# Editing a minibinder against a TlpA family disulfide reductase

Target, a TlpA family protein disulfide reductase from Chitinophagaceae: MKKAFLVLFVLMSTFACKAQLKIGDGVPEIALPGMADSIIKLSSLSGKVILVDFWASWCAPCRAANPFVQKLYKKYGKDGFEVYAVSLDVKKEAWIKAVKKDKLTYTLVYDKDGWRSKVAESYFVDQLPTNFLLNRQGKIVAINIEGKEMFDMVKKLVE

Starting design, a 73-residue minibinder: LLERLEELQRRADRRFLRIMERLESEHMESEDEGEARRLSEELQRAFRRGVPIYRAIRAMKETVRAIREAANA

This is the structural model for those sequences.
Amino acid sequence: MKKAFLVLFVLMSTFACKAQLKIGDGVPEIALPGMADSIIKLSSLSGKVILVDFWASWCAPCRAANPFVQKLYKKYGKDGFEVYAVSLDVKKEAWIKAVKKDKLTYTLVYDKDGWRSKVAESYFVDQLPTNFLLNRQGKIVAINIEGKEMFDMVKKLVE
Amino acid sequence: LLERLEELQRRADRRFLRIMERLESEHMESEDEGEARRLSEELQRAFRRGVPIYRAIRAMKETVRAIREAANA
């Protein structure tokens, strides 16, 4: 009886609190295979301004944003801006085809677990696209940033 | 309850894969951009529906494991 009540209380507590990452937080580590199948850790980019970008080849708004993000990377990559793009495609071939078609050249990693991704869960990602902009100290300074606002903030952060 | 949630998860996985296969087939054969967009939106809805179910299942499994480990300590 008391053990069953404790279990129910714990379960209710977990459902009552919708945790999310916030501005000012550090982020969980990511360690996922890149295009060459070697593991690329998010922490390997420490010290850079980083856009952590969750996307998938089948996500139309993600695909629409890709050219802008690529252009921003080409402009500020030498100034310490990096994109760490996590694909939630379940088919590797679809991911690779999309990377080639969209001409993406930044850091590209793949989580074949898709909606089961523990990485996406650790970032509380429940829709695509979702992104997190990190300053050089690895702290979140924006969530779901795009367009001119993204450009202006990246420009400021790399300076 | 765990087995029921896992079956629901398996059904959602099968639906997601079927829709993805249709989208890839339409991309290979179809010139209908409206159909491709509609399928993309359907996949996004399936993703949003499936995530809460999967995460609820994982949270319950972890809770059960934690209780079992505490009882065995």

The binder lays two helices across a site made mostly of target loops. These present two tryptophans, W58 and W115, the aliphatic L88, V90 and L128, and the charged K91, R116 and D126, with target E121 on a nearby helix. All structures and effects on binding described here come from computation, not experiment.

## Along both helices

Trial 1. Binder F16 rests on target W58, while binder F47 nestles among target W58, L88, W115, D126, Q127 and L128. What does F16Y+F47R do to the starting design?

Prediction: The pair is predicted to diminish binding greatly and is dropped. No reliable bound arrangement emerges. Forcing a charge into the largely hydrophobic surroundings of F47 is the likely cost, though neither edit is tested alone.

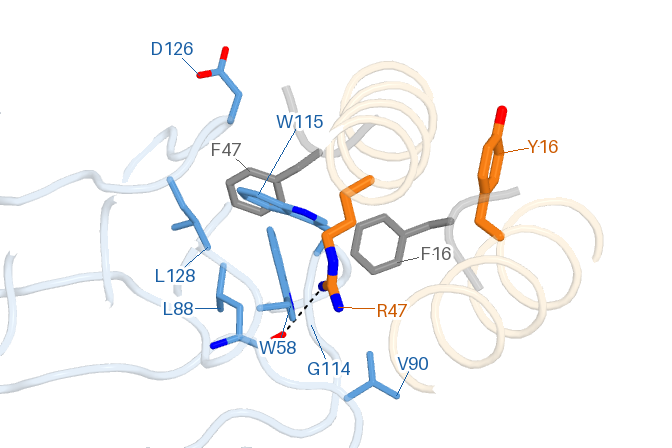
F16Y+F47R, with old side chains gray, new ones orange, and target W58, L88, V90, G114, W115, D126 and L128 blue. Each close-up shows one of several predicted models, with close polar atoms joined by dashes; the text follows the consensus of the predictions, so the two can differ.

Trial 2. Binder E21 touches target K91. Binder R58 forms a salt bridge with target E121, hydrogen-bonds to the backbone of target R116 and lies against the like-charged target K118. How does E21K+R58K fare?

Prediction: It is predicted to diminish binding, so the start remains the running best. K58 keeps the salt bridge but not the hydrogen bond, and K21 has no lasting partner. Repulsion between K21 and target K91 may contribute.

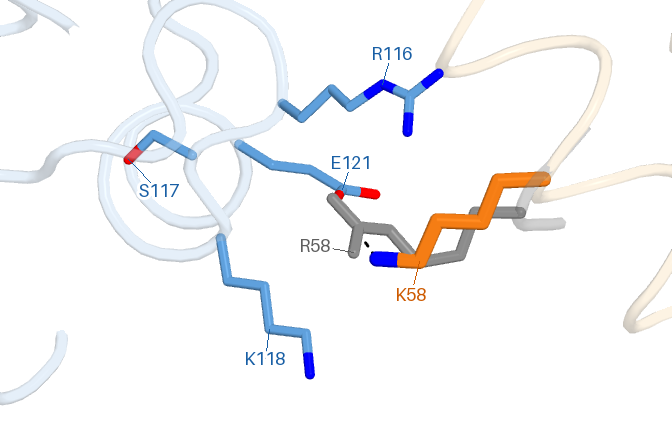
R58K beside target R116, S117, K118 and E121.

## The second helix near the target's tryptophans

Trial 3. Binder S40 hydrogen-bonds to the target backbone at W58 and A60. What follows from S40A?

Prediction: Alanine is predicted to diminish binding, and serine stays. The variant cannot be placed on the target with confidence. Since the edit removes only a hydroxyl, those hydrogen bonds probably help position the helix.

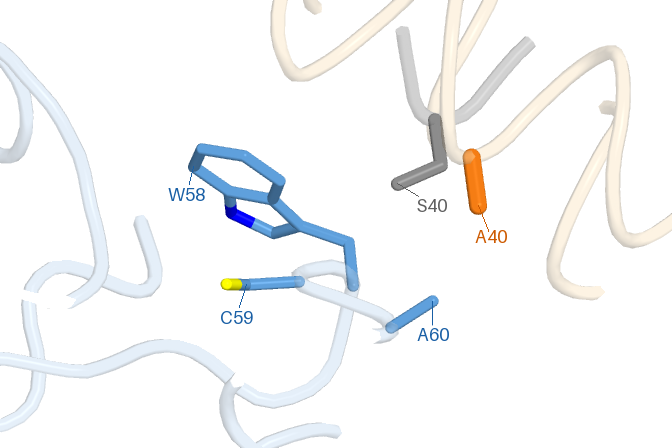
S40A beside target W58, C59 and A60.

Trial 4. Binder L43 leans on target W58, and binder G50 has no consistent contact. What about L43Y+G50E?

Prediction: Predicted binding is about the same, and the pair is not adopted. Y43 still meets target W58, while E50 finds no partner. Binder Q44 shifts from target W58 and P61 to target L128, which binder F47 leaves. Tyrosine's ring appears able to stand in for leucine.

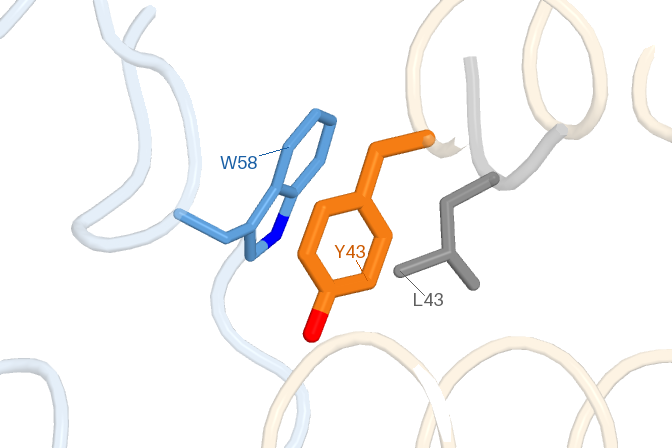
L43Y beside target W58.

Trial 5. Binder V51 sits against target W115 and D126, and binder S40 holds the target backbone. What is the effect of S40P+V51M?

Prediction: These edits are predicted to diminish binding and are discarded. The binder's placement becomes uncertain. Proline lacks the hydroxyl and can distort a helix, while methionine may be too long for its slot; either could be responsible.

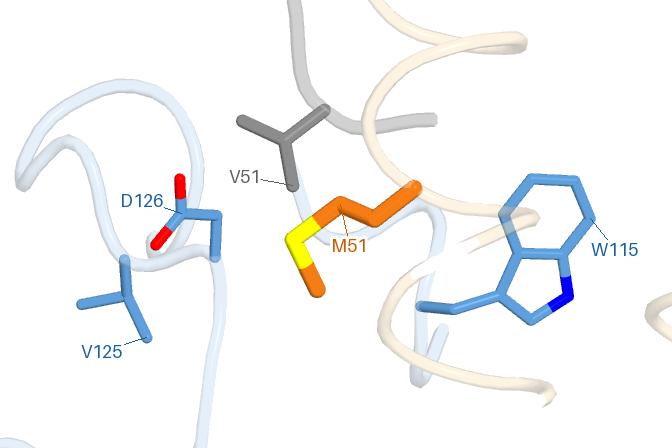
V51M beside target W115, V125 and D126.

Trial 6. Binder A56 has no regular target partner, unlike the hydrogen-bonded S40. How does S40A+A56L compare with the running best?

Prediction: The combination is predicted to diminish binding sharply and is set aside, with no dependable docking. The drop exceeds that for S40A alone, suggesting an added cost from leucine that the contacts do not explain.

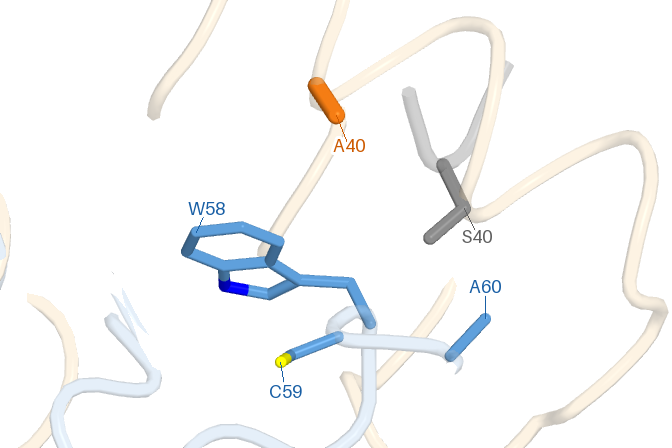
S40A, with the variant laid onto the earlier design's pose, beside target W58, C59 and A60.

Trial 7. Binder P52 lies within the second helix and makes no sustained target contact. What does P52R do?

Prediction: This edit is predicted to boost binding greatly and joins the running best. R52 has no steady partner either, but binder Q9 now reaches target R116, and binder Q44 trades target P61 for a hydrogen bond to the backbone of target L128. Proline cannot donate a helical backbone hydrogen bond, so replacing it probably lets the helix sit better.

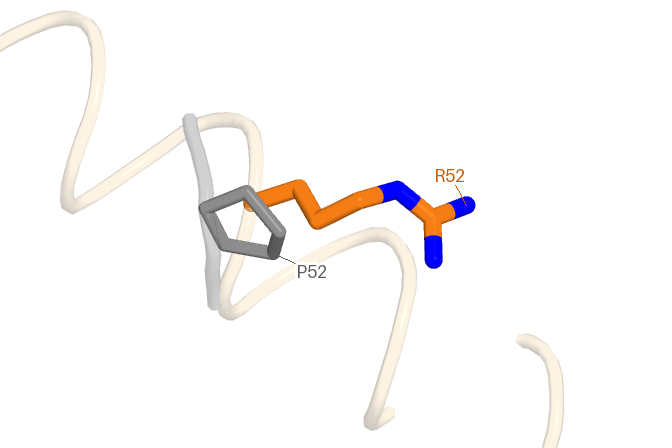
P52R, with no target residue close enough to be drawn.

Trial 8. Binder S40 bonds to the backbone of target W58 and A60, and binder V51 touches target W115 and D126. What happens with S40N+V51R?

Prediction: The edits are predicted to diminish binding severely, and neither is kept. No convincing complex forms. Asparagine may not reproduce serine's geometry, and arginine may crowd the valine site despite the acidic target D126 nearby.

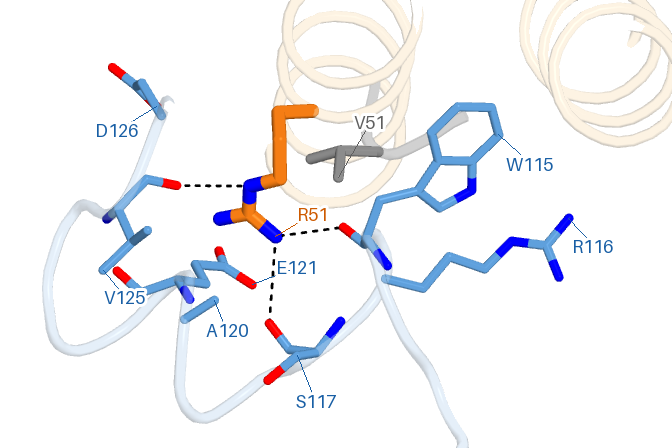
V51R beside target W115, R116, S117, A120, E121, V125 and D126.

## Where both helices meet target W58 and W115

Trial 9. In the running best, binder F16 touches target W58 and W115, and binder R48 lies against target Q127. What comes of F16V+R48G?

Prediction: Together they are predicted to boost binding strongly, and both are carried forward with P52R. V16 retains target W115, and G48 grazes target D126. Binder L17 and M20 gain contact with target W115, and M20 also with target V90, while binder Q9, A12 and L23 lose contacts. A smaller residue at 16 may let the first helix settle differently, but the credit cannot be divided.

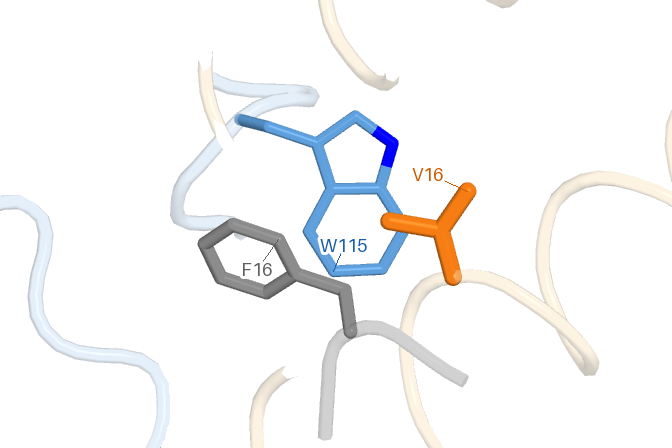
F16V beside target W115, with the earlier binder laid onto the variant's pose.

Trial 10. Binder L17 now rests on target W115. Does L17M change anything?

Prediction: Binding is predicted to hold about steady, and leucine stays. M17 reaches target V90 as well as W115, and binder A59 meets target F15. Either hydrophobic side chain seems adequate here.

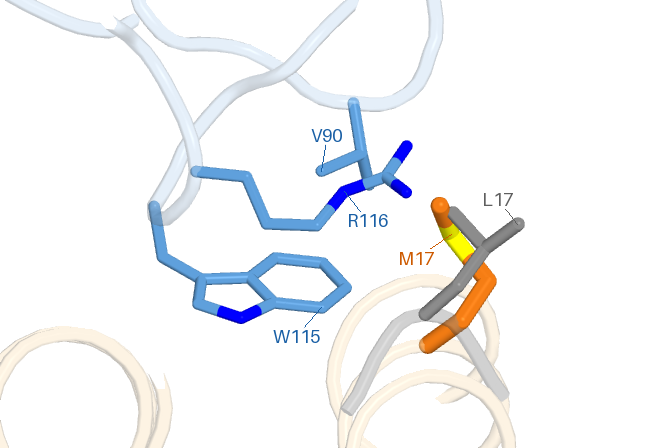
L17M beside target V90, W115 and R116.

Trial 11. With binder L17 on target W115 and binder S40 bonded to the target backbone, how does L17I+S40Y perform?

Prediction: It is predicted to diminish binding greatly and is rejected. The binder has no well-defined position. Tyrosine is probably too large for serine's niche, though the β-branched isoleucine, less suited to helices than leucine, could contribute.

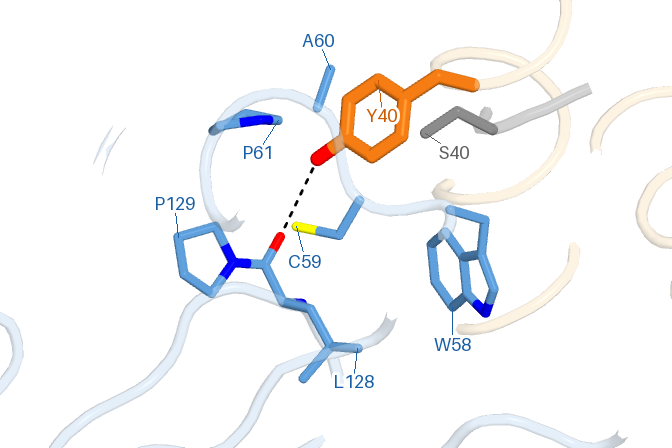
S40Y beside target W58, C59, A60, P61, L128 and P129.

Trial 12. Binder V51 contacts both the aromatic W115 and the acidic D126 of the target. What does V51K do?

Prediction: Lysine alone is predicted to diminish binding steeply, so valine remains. No trustworthy placement results. Along with the paired methionine and arginine edits, this suggests that the site suits a compact, nonpolar side chain.

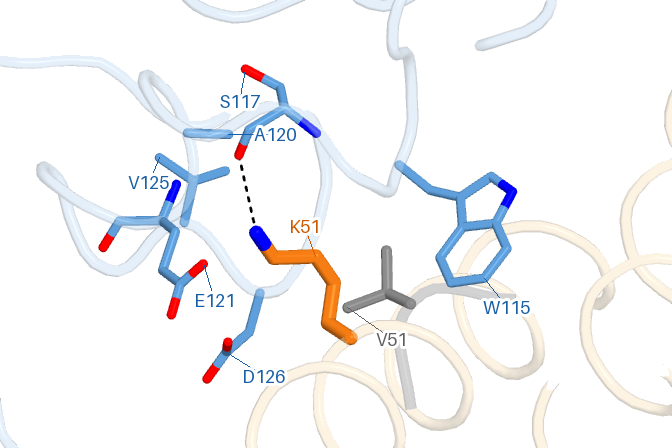
V51K beside target W115, S117, A120, E121, V125 and D126.

## The middle and C-terminal end of the second helix

Trial 13. Binder G48 only brushes target D126, as binder A71 does target K3. What results from G48R+A71L?

Prediction: The pair leaves predicted binding essentially unchanged and is not taken up. R48 hydrogen-bonds to target Q127, while L71 touches target V7 and bonds through its backbone to target K3. Added contacts need not improve a design. The result also hints that losing R48 is not the main source of the gain in trial 9.

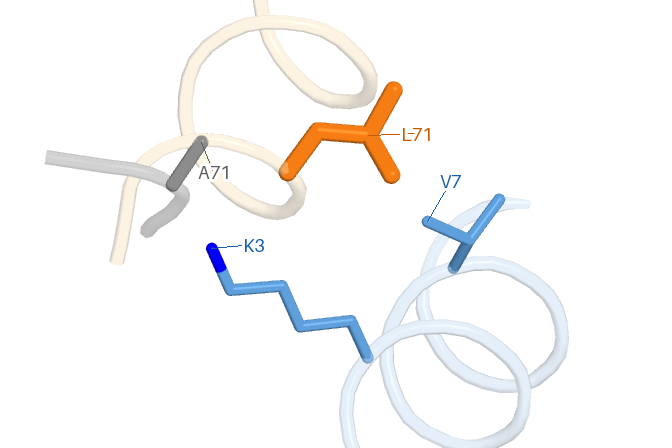
A71L beside target K3 and V7.

Trial 14. Binder G50 lies just within reach of target W115. How does G50L fare?

Prediction: Leucine is predicted to diminish binding by a wide margin, and glycine is retained. L50 presses on target W115, while binder M20 loses target W58 and V90. A branched side chain lodged here may displace the first helix. The glutamate tolerated in trial 4, on an earlier design, makes no such contact.

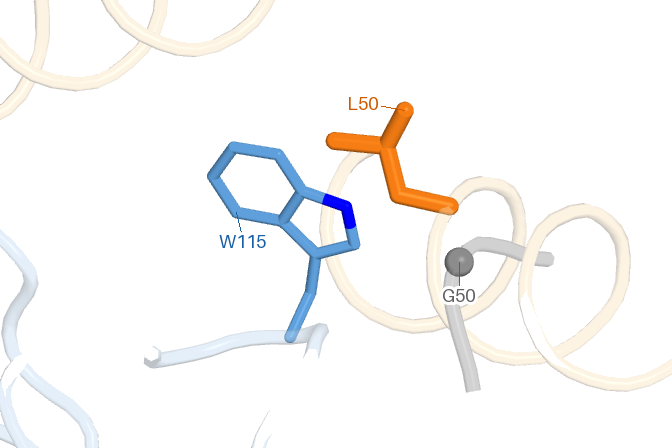
G50L beside target W115.

## The charged flanks

Trial 15. Binder E21 now only skims target V90 and K91. What is the effect of E21M?

Prediction: Little change in binding is predicted, and the running best stands. M21 lies more fully against both target residues, but extra packing here apparently offers little.

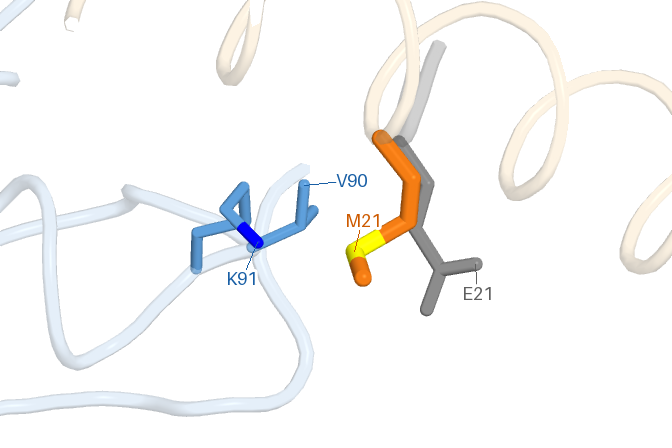
E21M beside target V90 and K91.

Trial 16. Binder Y54 lies along target R116, and binder R58 forms a salt bridge with target E121. What does Y54F+R58G do?

Prediction: Binding is expected to stay much the same, and the edits are not kept. F54 preserves the contact with target R116, whereas G58 has no partner. Neither the hydroxyl nor the salt bridge seems essential, unless the edits offset each other.

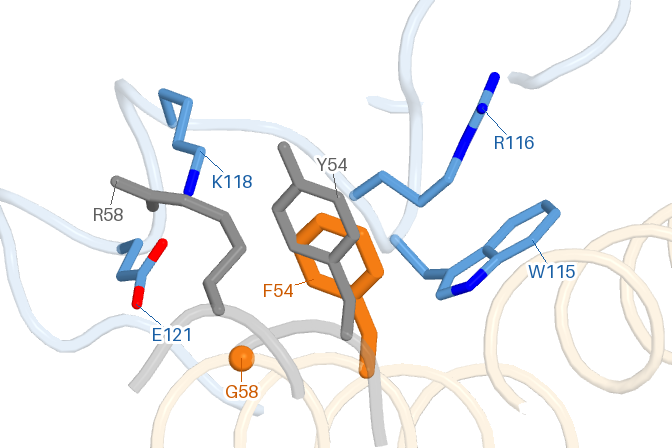
Y54F+R58G beside target W115, R116, K118 and E121.

## The whole interface

The overall best design carries F16V+R48G+P52R and is predicted to bind far better than the start: LLERLEELQRRADRRVLRIMERLESEHMESEDEGEARRLSEELQRAFGRGVRIYRAIRAMKETVRAIREAANA

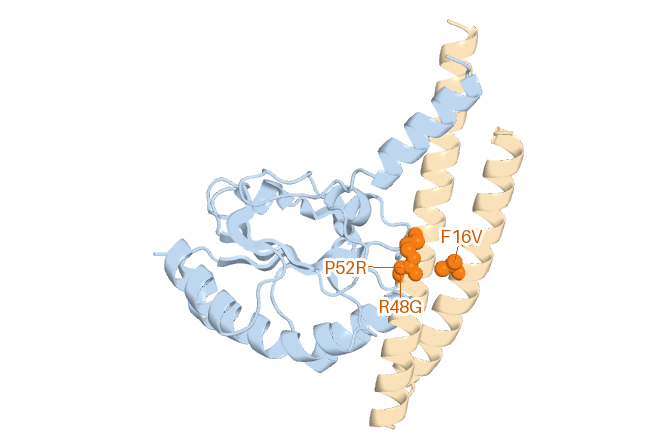
The final complex, with the target pale blue, the binder pale orange and side chains that differ from the start as orange spheres.

The predictions favor a hydrophobic binder face around target W58 and W115, built from V16, L17 and M20 on the first helix and L43, F47 and V51 on the second. They favor keeping an aromatic ring at binder position 47, a compact nonpolar residue at 51, and serine at 40 to hydrogen-bond to the target backbone. At 52 they prefer arginine to proline, probably for the helix's sake, and valine at 16 is favored in company with glycine at 48.

They disfavor replacing binder S40, placing long or positively charged side chains at 51, and putting leucine at 50. Arginine at 47 and lysine at 21 are also suspect, though each appears only in a pair. Methionine at 17 or 21 is tolerated, but extra contacts there or at the binder's C-terminal end bring no predicted gain in binding.